Tuning a nanobody against a DUF4298 domain protein

The surface this nanobody covers is helical and rich in glutamates, with a nonpolar patch of isoleucine and phenylalanine among them. It belongs to a DUF4298 domain-containing protein from Chloroflexota. All structures here are models, and the effects on binding are estimates that no experiment has checked.

Target: MLKVQIKEEYADILDPLQESVDEALHRYALEKVQTRILELEQRAQDWEERYGCSYDLFAYRTATDEEYVKQLDASAATQQWEGDLISWEFDTEALREWRRHLQKLLIK

Starting nanobody: QVQLQESGGGLVQPGGSLRLSCAASGTTLSLHANGWYRQAPGKERELVASITSKGRTIYAESVEGRFTISRDNVKNTLYLQMNSLKPEDTAMYYCRDYRSDSWGQGTQVTVSS

A model of the two together, with the target as the first chain:
């Protein structure tokens, strides 16, 4: 259990103190987690619009379809696809991890 | 058949450095993206750093500025230079060749005082 100091002026206002603090922290953490998830979901949508497919399909095709890779390499709009694949993997992992944070906050 | 073999792990104090190596056979690392992943006990495997076939490097936020991925095309070997190590860097580290979706056996890195 972590301990933090609270200014006395807040302790006089927040009654009962422990329950008030716990509710405020829970609400703030929930808002922060939800905001981060929305940001990552928007980035995932942006990747899907750029490549016209899901991450899983993009990763599969770039690993197995040499003609697809040649098409990506030939276009200035997609020639950075390897870096995008990697960035998209990072975003996918982050989204999964932040959704776990949300799960933990919703389950006591 | 693609084979990846990691080495260079060990026990190090916080703030220390290690250099991991991944020797590859059966594939040419410079033709494809490759990366380093790590897995701490009780956690999912996570991407740490990647290098593209063209040499562009990409890092997890938690290691950026401390870790450097590189590739020696003559030796067909992938490296991870790890500086300013922290206890949270403790994990089994794996290399991956994205083309073959091949993984090494892993090398343990332990950071503790």
């Amino acid at each position: 259990m972590l301990k933090v100091q609270i200014k006395e002026e807040y302790a006089d206002i927040l009654d009962p103190l422990q329950e008030s603090v716990d509710e405020a922290l829970h609400r703030y953490a929930l808002e922060k987690v939800q905001t981060r998830i929305l940001e990552l979901e928007q980035r995932a949508q942006d990747w899907e619009e750029r490549y016209g497919c899901s991450y899983d399909l993009f990763a599969y095709r770039t690993a197995t379809d040499e003609e697809y890779v040649k098409q990506l390499d030939a276009s200035a709009a997609t020639q950075q696809w390897e870096g995008d694949l990697i960035s998209w993997e990072f975003d996918t992992e982050a989204l999964r991890e932040w959704r776990r944070h949300l799960q933990k906050l919703l389950i006591k | 058949q693609v084979q990846l073999q990691e080495s260079g792990g060990g026990l190090v104090q916080p703030g220390g450095s290690l250099r991991l190596s991944c020797a590859a056979s059966g594939t040419t690392l410079s033709l494809h993206a490759n990366g380093w992943y790590r897995q701490a006990p009780g956690k999912e495997r996570e991407l740490v750093a990647s290098i593209t076939s063209k040499g562009r490097t990409i890092y997890a936020e938690s290691v950026e500025g401390r870790f450097t991925i590189s590739r020696d095309n003559v030796k067909n070997t992938l490296y991870l230079q790890m500086n300013s190590l922290k206890p949270e860097d403790t994990a089994m580290y794996y290399c991956r060749d994205y083309r073959s979706d091949s993984w090494g056996q892993g090398t343990q890195v332990t950071v503790s005082s």

Numbering runs sequentially along each chain and follows no antibody scheme. At the start, the binder's CDR2 lies over target E82, G83, I86 and F90. Its framework meets target E89, F90 and E93, and two CDR3 arginines pair with target E89 and E66. Each step makes one or two swaps in the working design, the best so far, and is judged against it.

The first step, T52K in CDR2, makes predicted affinity fall sharply. Binder T52 packs against target E82, and with lysine the model cannot place the nanobody reliably. A positive charge might seem suited to a glutamate, but this spot may lack room for a long side chain.

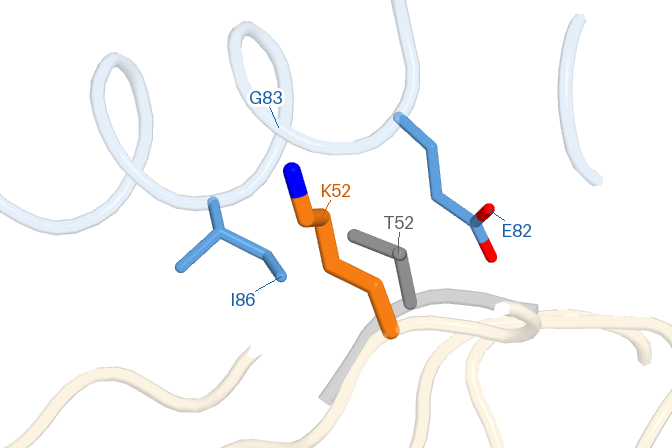
T52K beside target E82, G83 and I86, with the old side chain gray, the new one orange and target residues blue. These views use one predicted model apiece and draw its polar contacts as dashes; the text follows the consensus of the predictions, so the two can differ.

R56N, also in CDR2, ranks lower. The arginine only grazes target Q80 and G83, yet the asparagine variant has no dependable binding mode. Such light contacts explain little, though losing a positive charge near an acidic surface could matter.

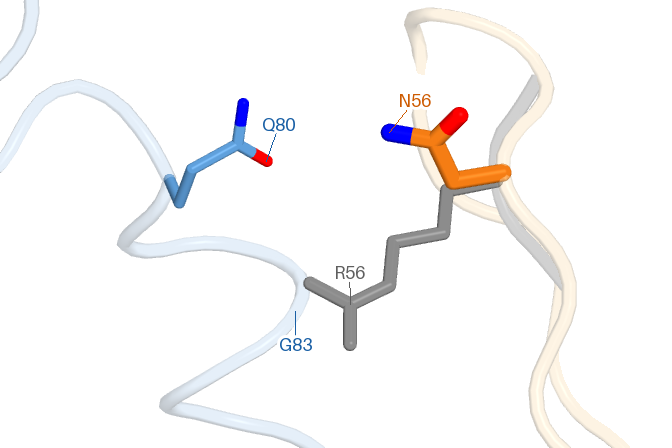
R56N with target Q80 and G83.

The pair T52Q+R99A is predicted to be very harmful. It replaces both the threonine resting on target E82 and the CDR3 arginine that forms a salt bridge with target E66. No trustworthy complex emerges, and the blame cannot be divided between the swaps.

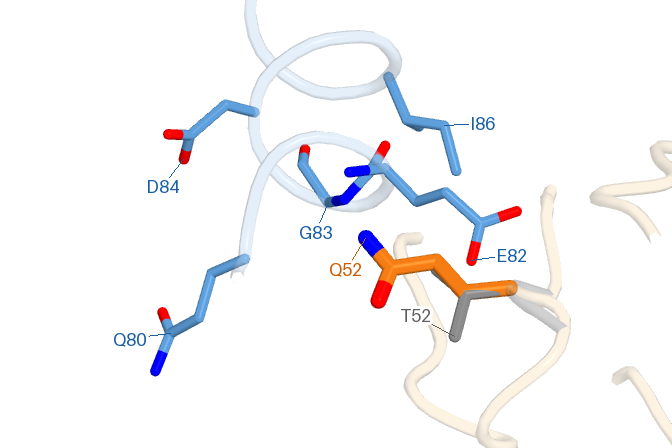
T52Q, laid onto the earlier design's pose, with target Q80, E82, G83, D84 and I86.

With S53R in CDR2, computed binding goes up. The serine hydrogen-bonds to target E82, with one bond involving backbone. Arginine keeps the backbone bond, packs against E82 and forms salt bridges with both E82 and target D73. Its long, positively charged side chain seems well matched to the two carboxylates, and it enters the working design.

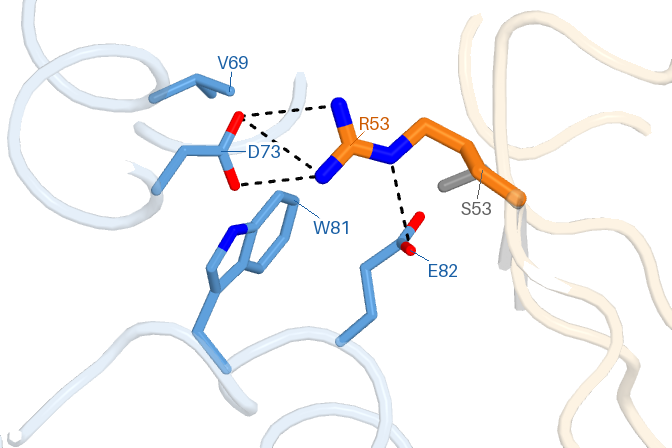
S53R among target V69, D73, W81 and E82.

R53Y is far inferior by the score. The arginine's salt bridges to target D73 and E82 give way to an uncertain placement of the whole binder. A bulky, neutral ring presumably cannot stand in for a flexible cation, so R53 stays.

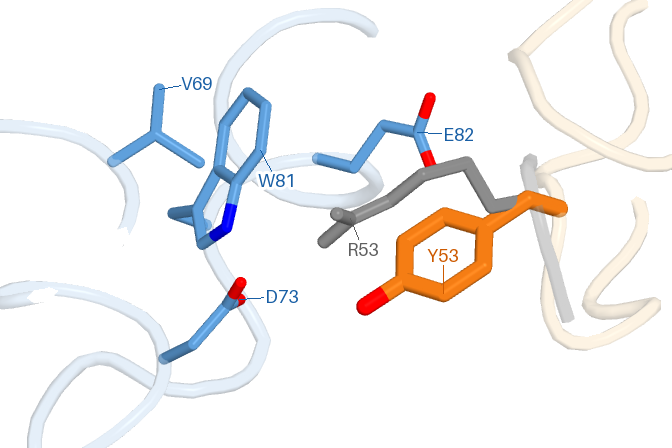
R53Y with target V69, D73, W81 and E82.

Predicted affinity falls with I58V, further along CDR2. Isoleucine packs on target G83, I86 and F90, while valine, one carbon shorter, keeps the last two and loses G83. Glycine leaves the helix surface open, and covering it may take a longer side chain.

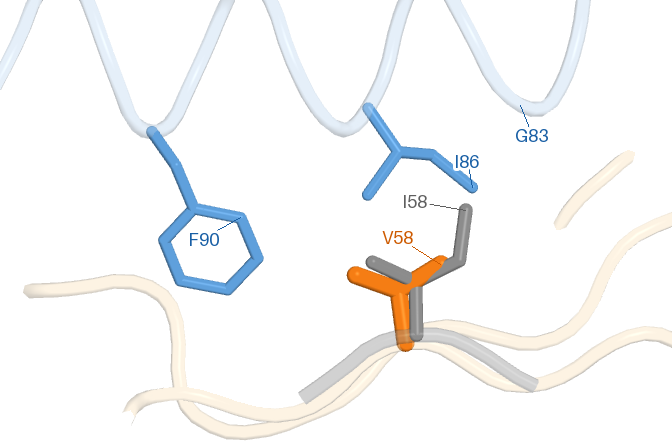
I58V against target G83, I86 and F90.

R53H ranks much lower. Histidine still packs on and hydrogen-bonds to target E82, and binder A33 gains packing there too, but both salt bridges are gone. Since histidine is shorter than arginine and mostly neutral, the likely lesson is that charge and reach count for more here than simply touching E82.

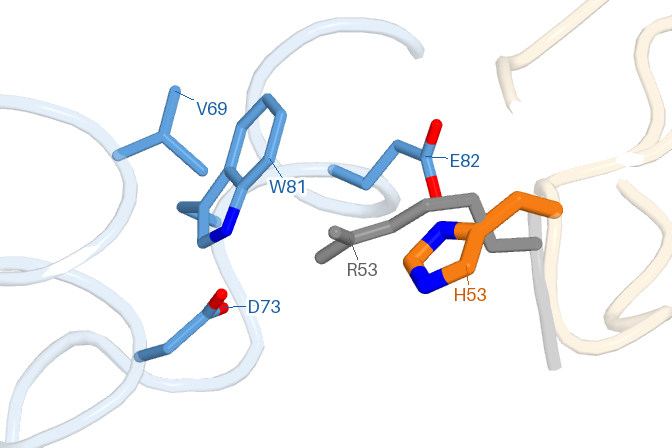
R53H near target V69, D73, W81 and E82.

I58Y is predicted to be helpful. Tyrosine packs on target G83 and I86, as isoleucine does, but gives up F90. The gain therefore comes with no new partner; perhaps the flat ring lies better over the glycine. The working design now carries R53 and Y58.

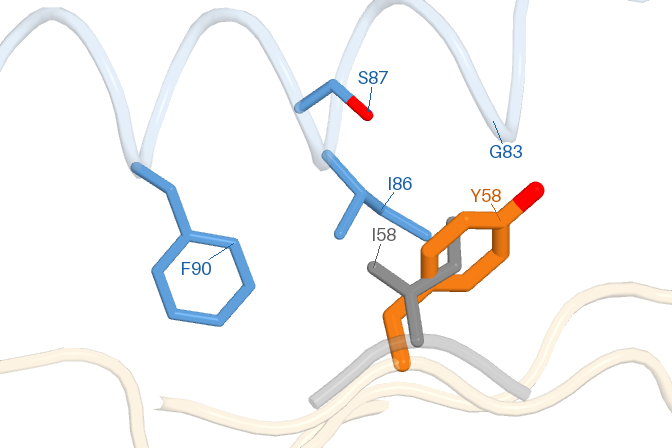
I58Y with target G83, I86, S87 and F90.

In CDR3, Y98E sends computed binding steeply down. The tyrosine makes only glancing contact with target A63, L85, I86 and E89, and the glutamate variant has no convincing docked position. Repulsion from E89 is a plausible cause.

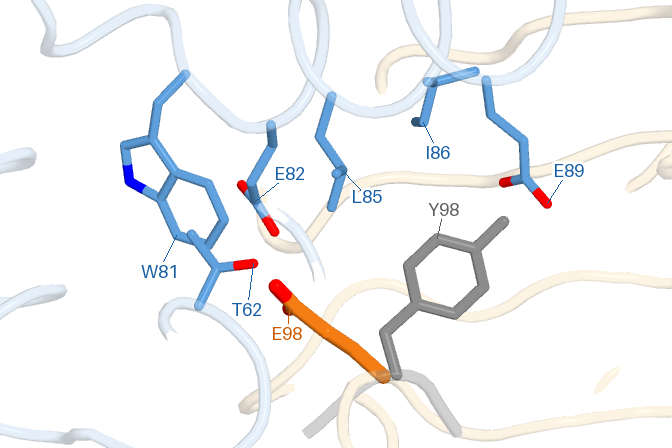
Y98E, laid onto the earlier design's pose, with target T62, W81, E82, L85, I86 and E89.

Y58Q is predicted to do substantial harm. Glutamine still packs on target I86 and adds a hydrogen bond to target S87, but it leaves G83, as valine does. A polar bond apparently cannot make up for the ring's nonpolar cover, and Y58 remains.

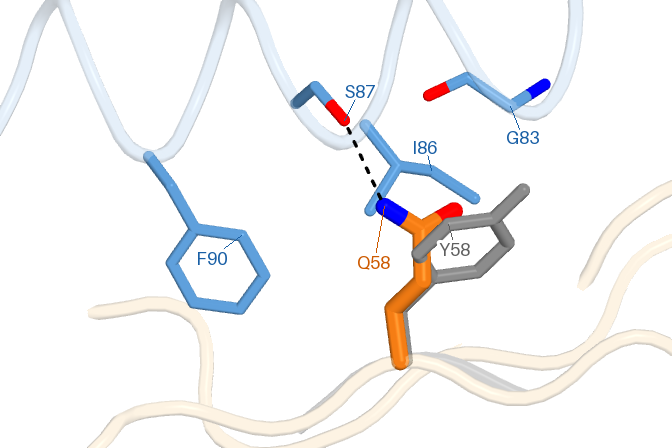
Y58Q beside target G83, I86, S87 and F90.

T52D ranks far below the working design. The threonine's packing on target E82 is replaced by no well-defined complex. Aspartate may repel E82, but lysine also does badly here, so the position seems to want something compact and uncharged.

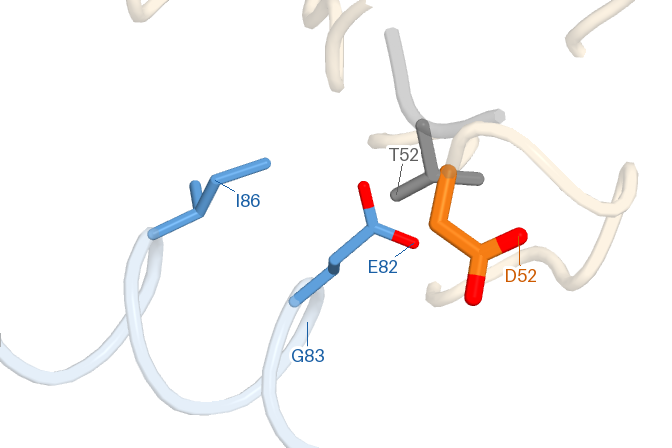
T52D with target E82, G83 and I86.

Predicted affinity rises with S50N+Y98R. In CDR2, asparagine packs on target I86 just as serine does. In CDR3, arginine turns the tyrosine's faint contacts into packing on target L85 and a salt bridge with target E89. Other contacts shift too: binder H32 gains packing on target A63 while binder R99 loses its hold there, binder R53 picks up target W81, and binder R96 bridges to E89, as in the starting design. The added charge is an attractive explanation, but neither swap is tested alone. Both are carried forward.

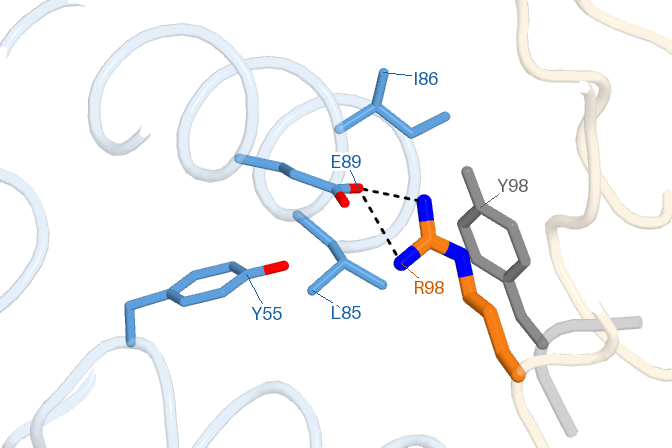
Y98R with target Y55, L85, I86 and E89.

R53Y+Y59D, both in CDR2, is markedly inferior by the score. It removes the arginine engaging target D73, W81 and E82, along with a tyrosine that just brushes target F90, and the model settles on no reliable arrangement. R53Y is already very costly alone, so this says little about Y59D.

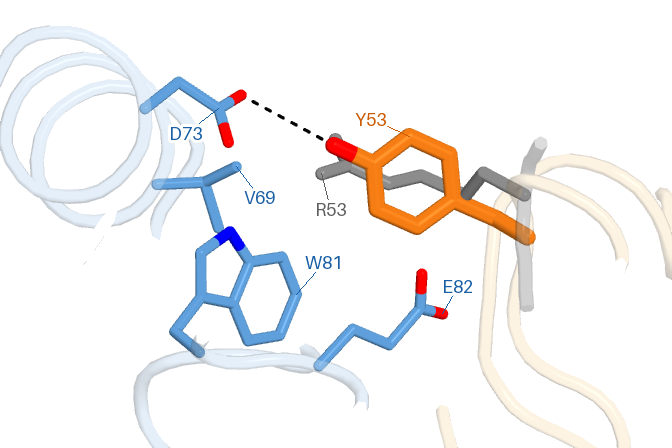
R53Y, from the double swap, with target V69, D73, W81 and E82.

T28I in CDR1 leaves predicted affinity about where it is. Neither threonine nor isoleucine keeps up a contact with the target, so the added nonpolar surface seems to have nothing to work on. The working design keeps T28.

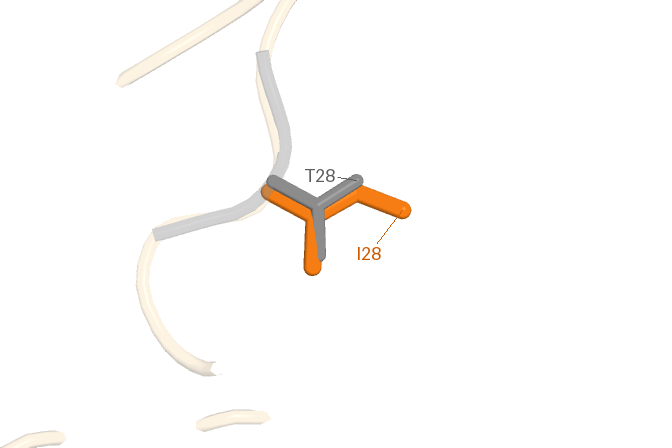
T28I, with no target residue close enough to draw.

S100T in CDR3 is predicted to be harmless, though no help. Like the serine, the threonine has no lasting target partner, and the swap is not kept.

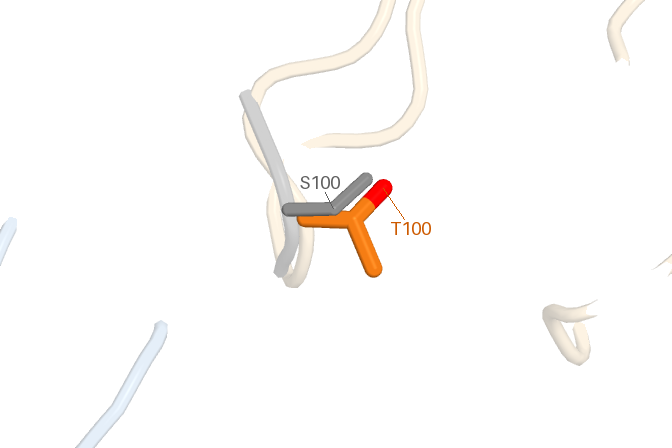
S100T, with no target residue within drawing range.

Y59L ranks roughly level with the working design. Tyrosine and leucine both merely skim target F90, suggesting that the ring contributes little at this edge of the interface. Y59 stays.

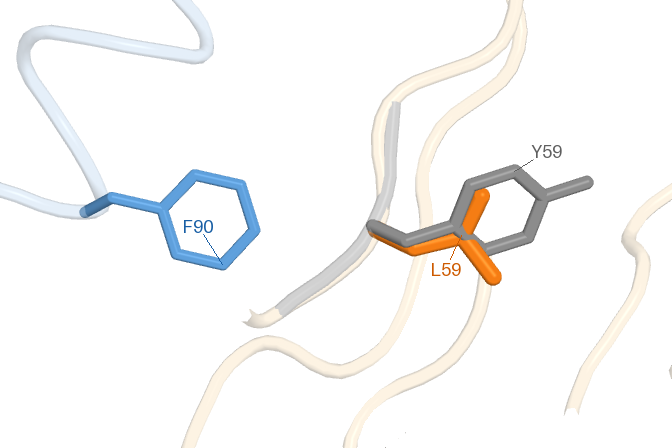
Y59L next to target F90.

The best design overall is thus S50N+S53R+I58Y+Y98R. It ranks far higher than the starting nanobody, and its interface is modelled with confidence.

Final nanobody: QVQLQESGGGLVQPGGSLRLSCAASGTTLSLHANGWYRQAPGKERELVANITRKGRTYYAESVEGRFTISRDNVKNTLYLQMNSLKPEDTAMYYCRDRRSDSWGQGTQVTVSS

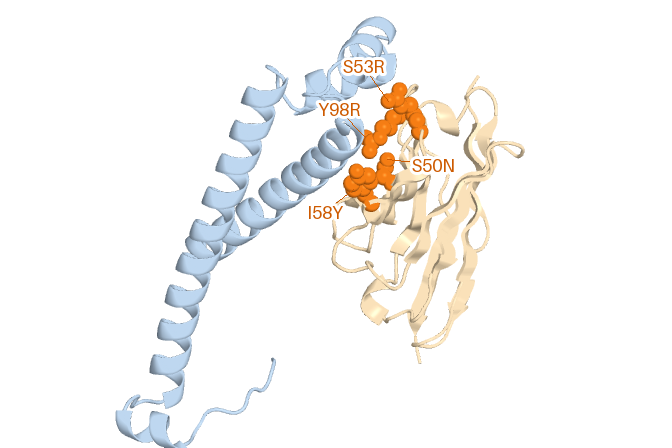
The final complex, with the target pale blue, the binder pale orange and side chains that differ from the start as orange spheres.

What the predictions favor on this target is well-placed arginine against the acidic groups, with close packing between them. Binder position 53 wants arginine to span target D73 and E82. Target E89 is met by binder R96 and R98 and by a hydrogen bond from binder Y37, although the benefit of R98 is seen only together with N50. Binder position 58 does best with tyrosine covering target G83 and I86, and position 52 with its small threonine against E82. Position 56 prefers arginine to asparagine.

The rest of the modelled interface is not probed by any swap: binder L47 and A60 pack on target F90, binder H32 holds target A63, and binder E44 pairs with the target's own R96.

The predictions argue against lysine or aspartate at binder position 52, tyrosine or histidine at 53, valine or glutamine at 58, and glutamate at 98. The swaps T28I, S100T and Y59L, at positions with little or no target contact, offer no expected gain.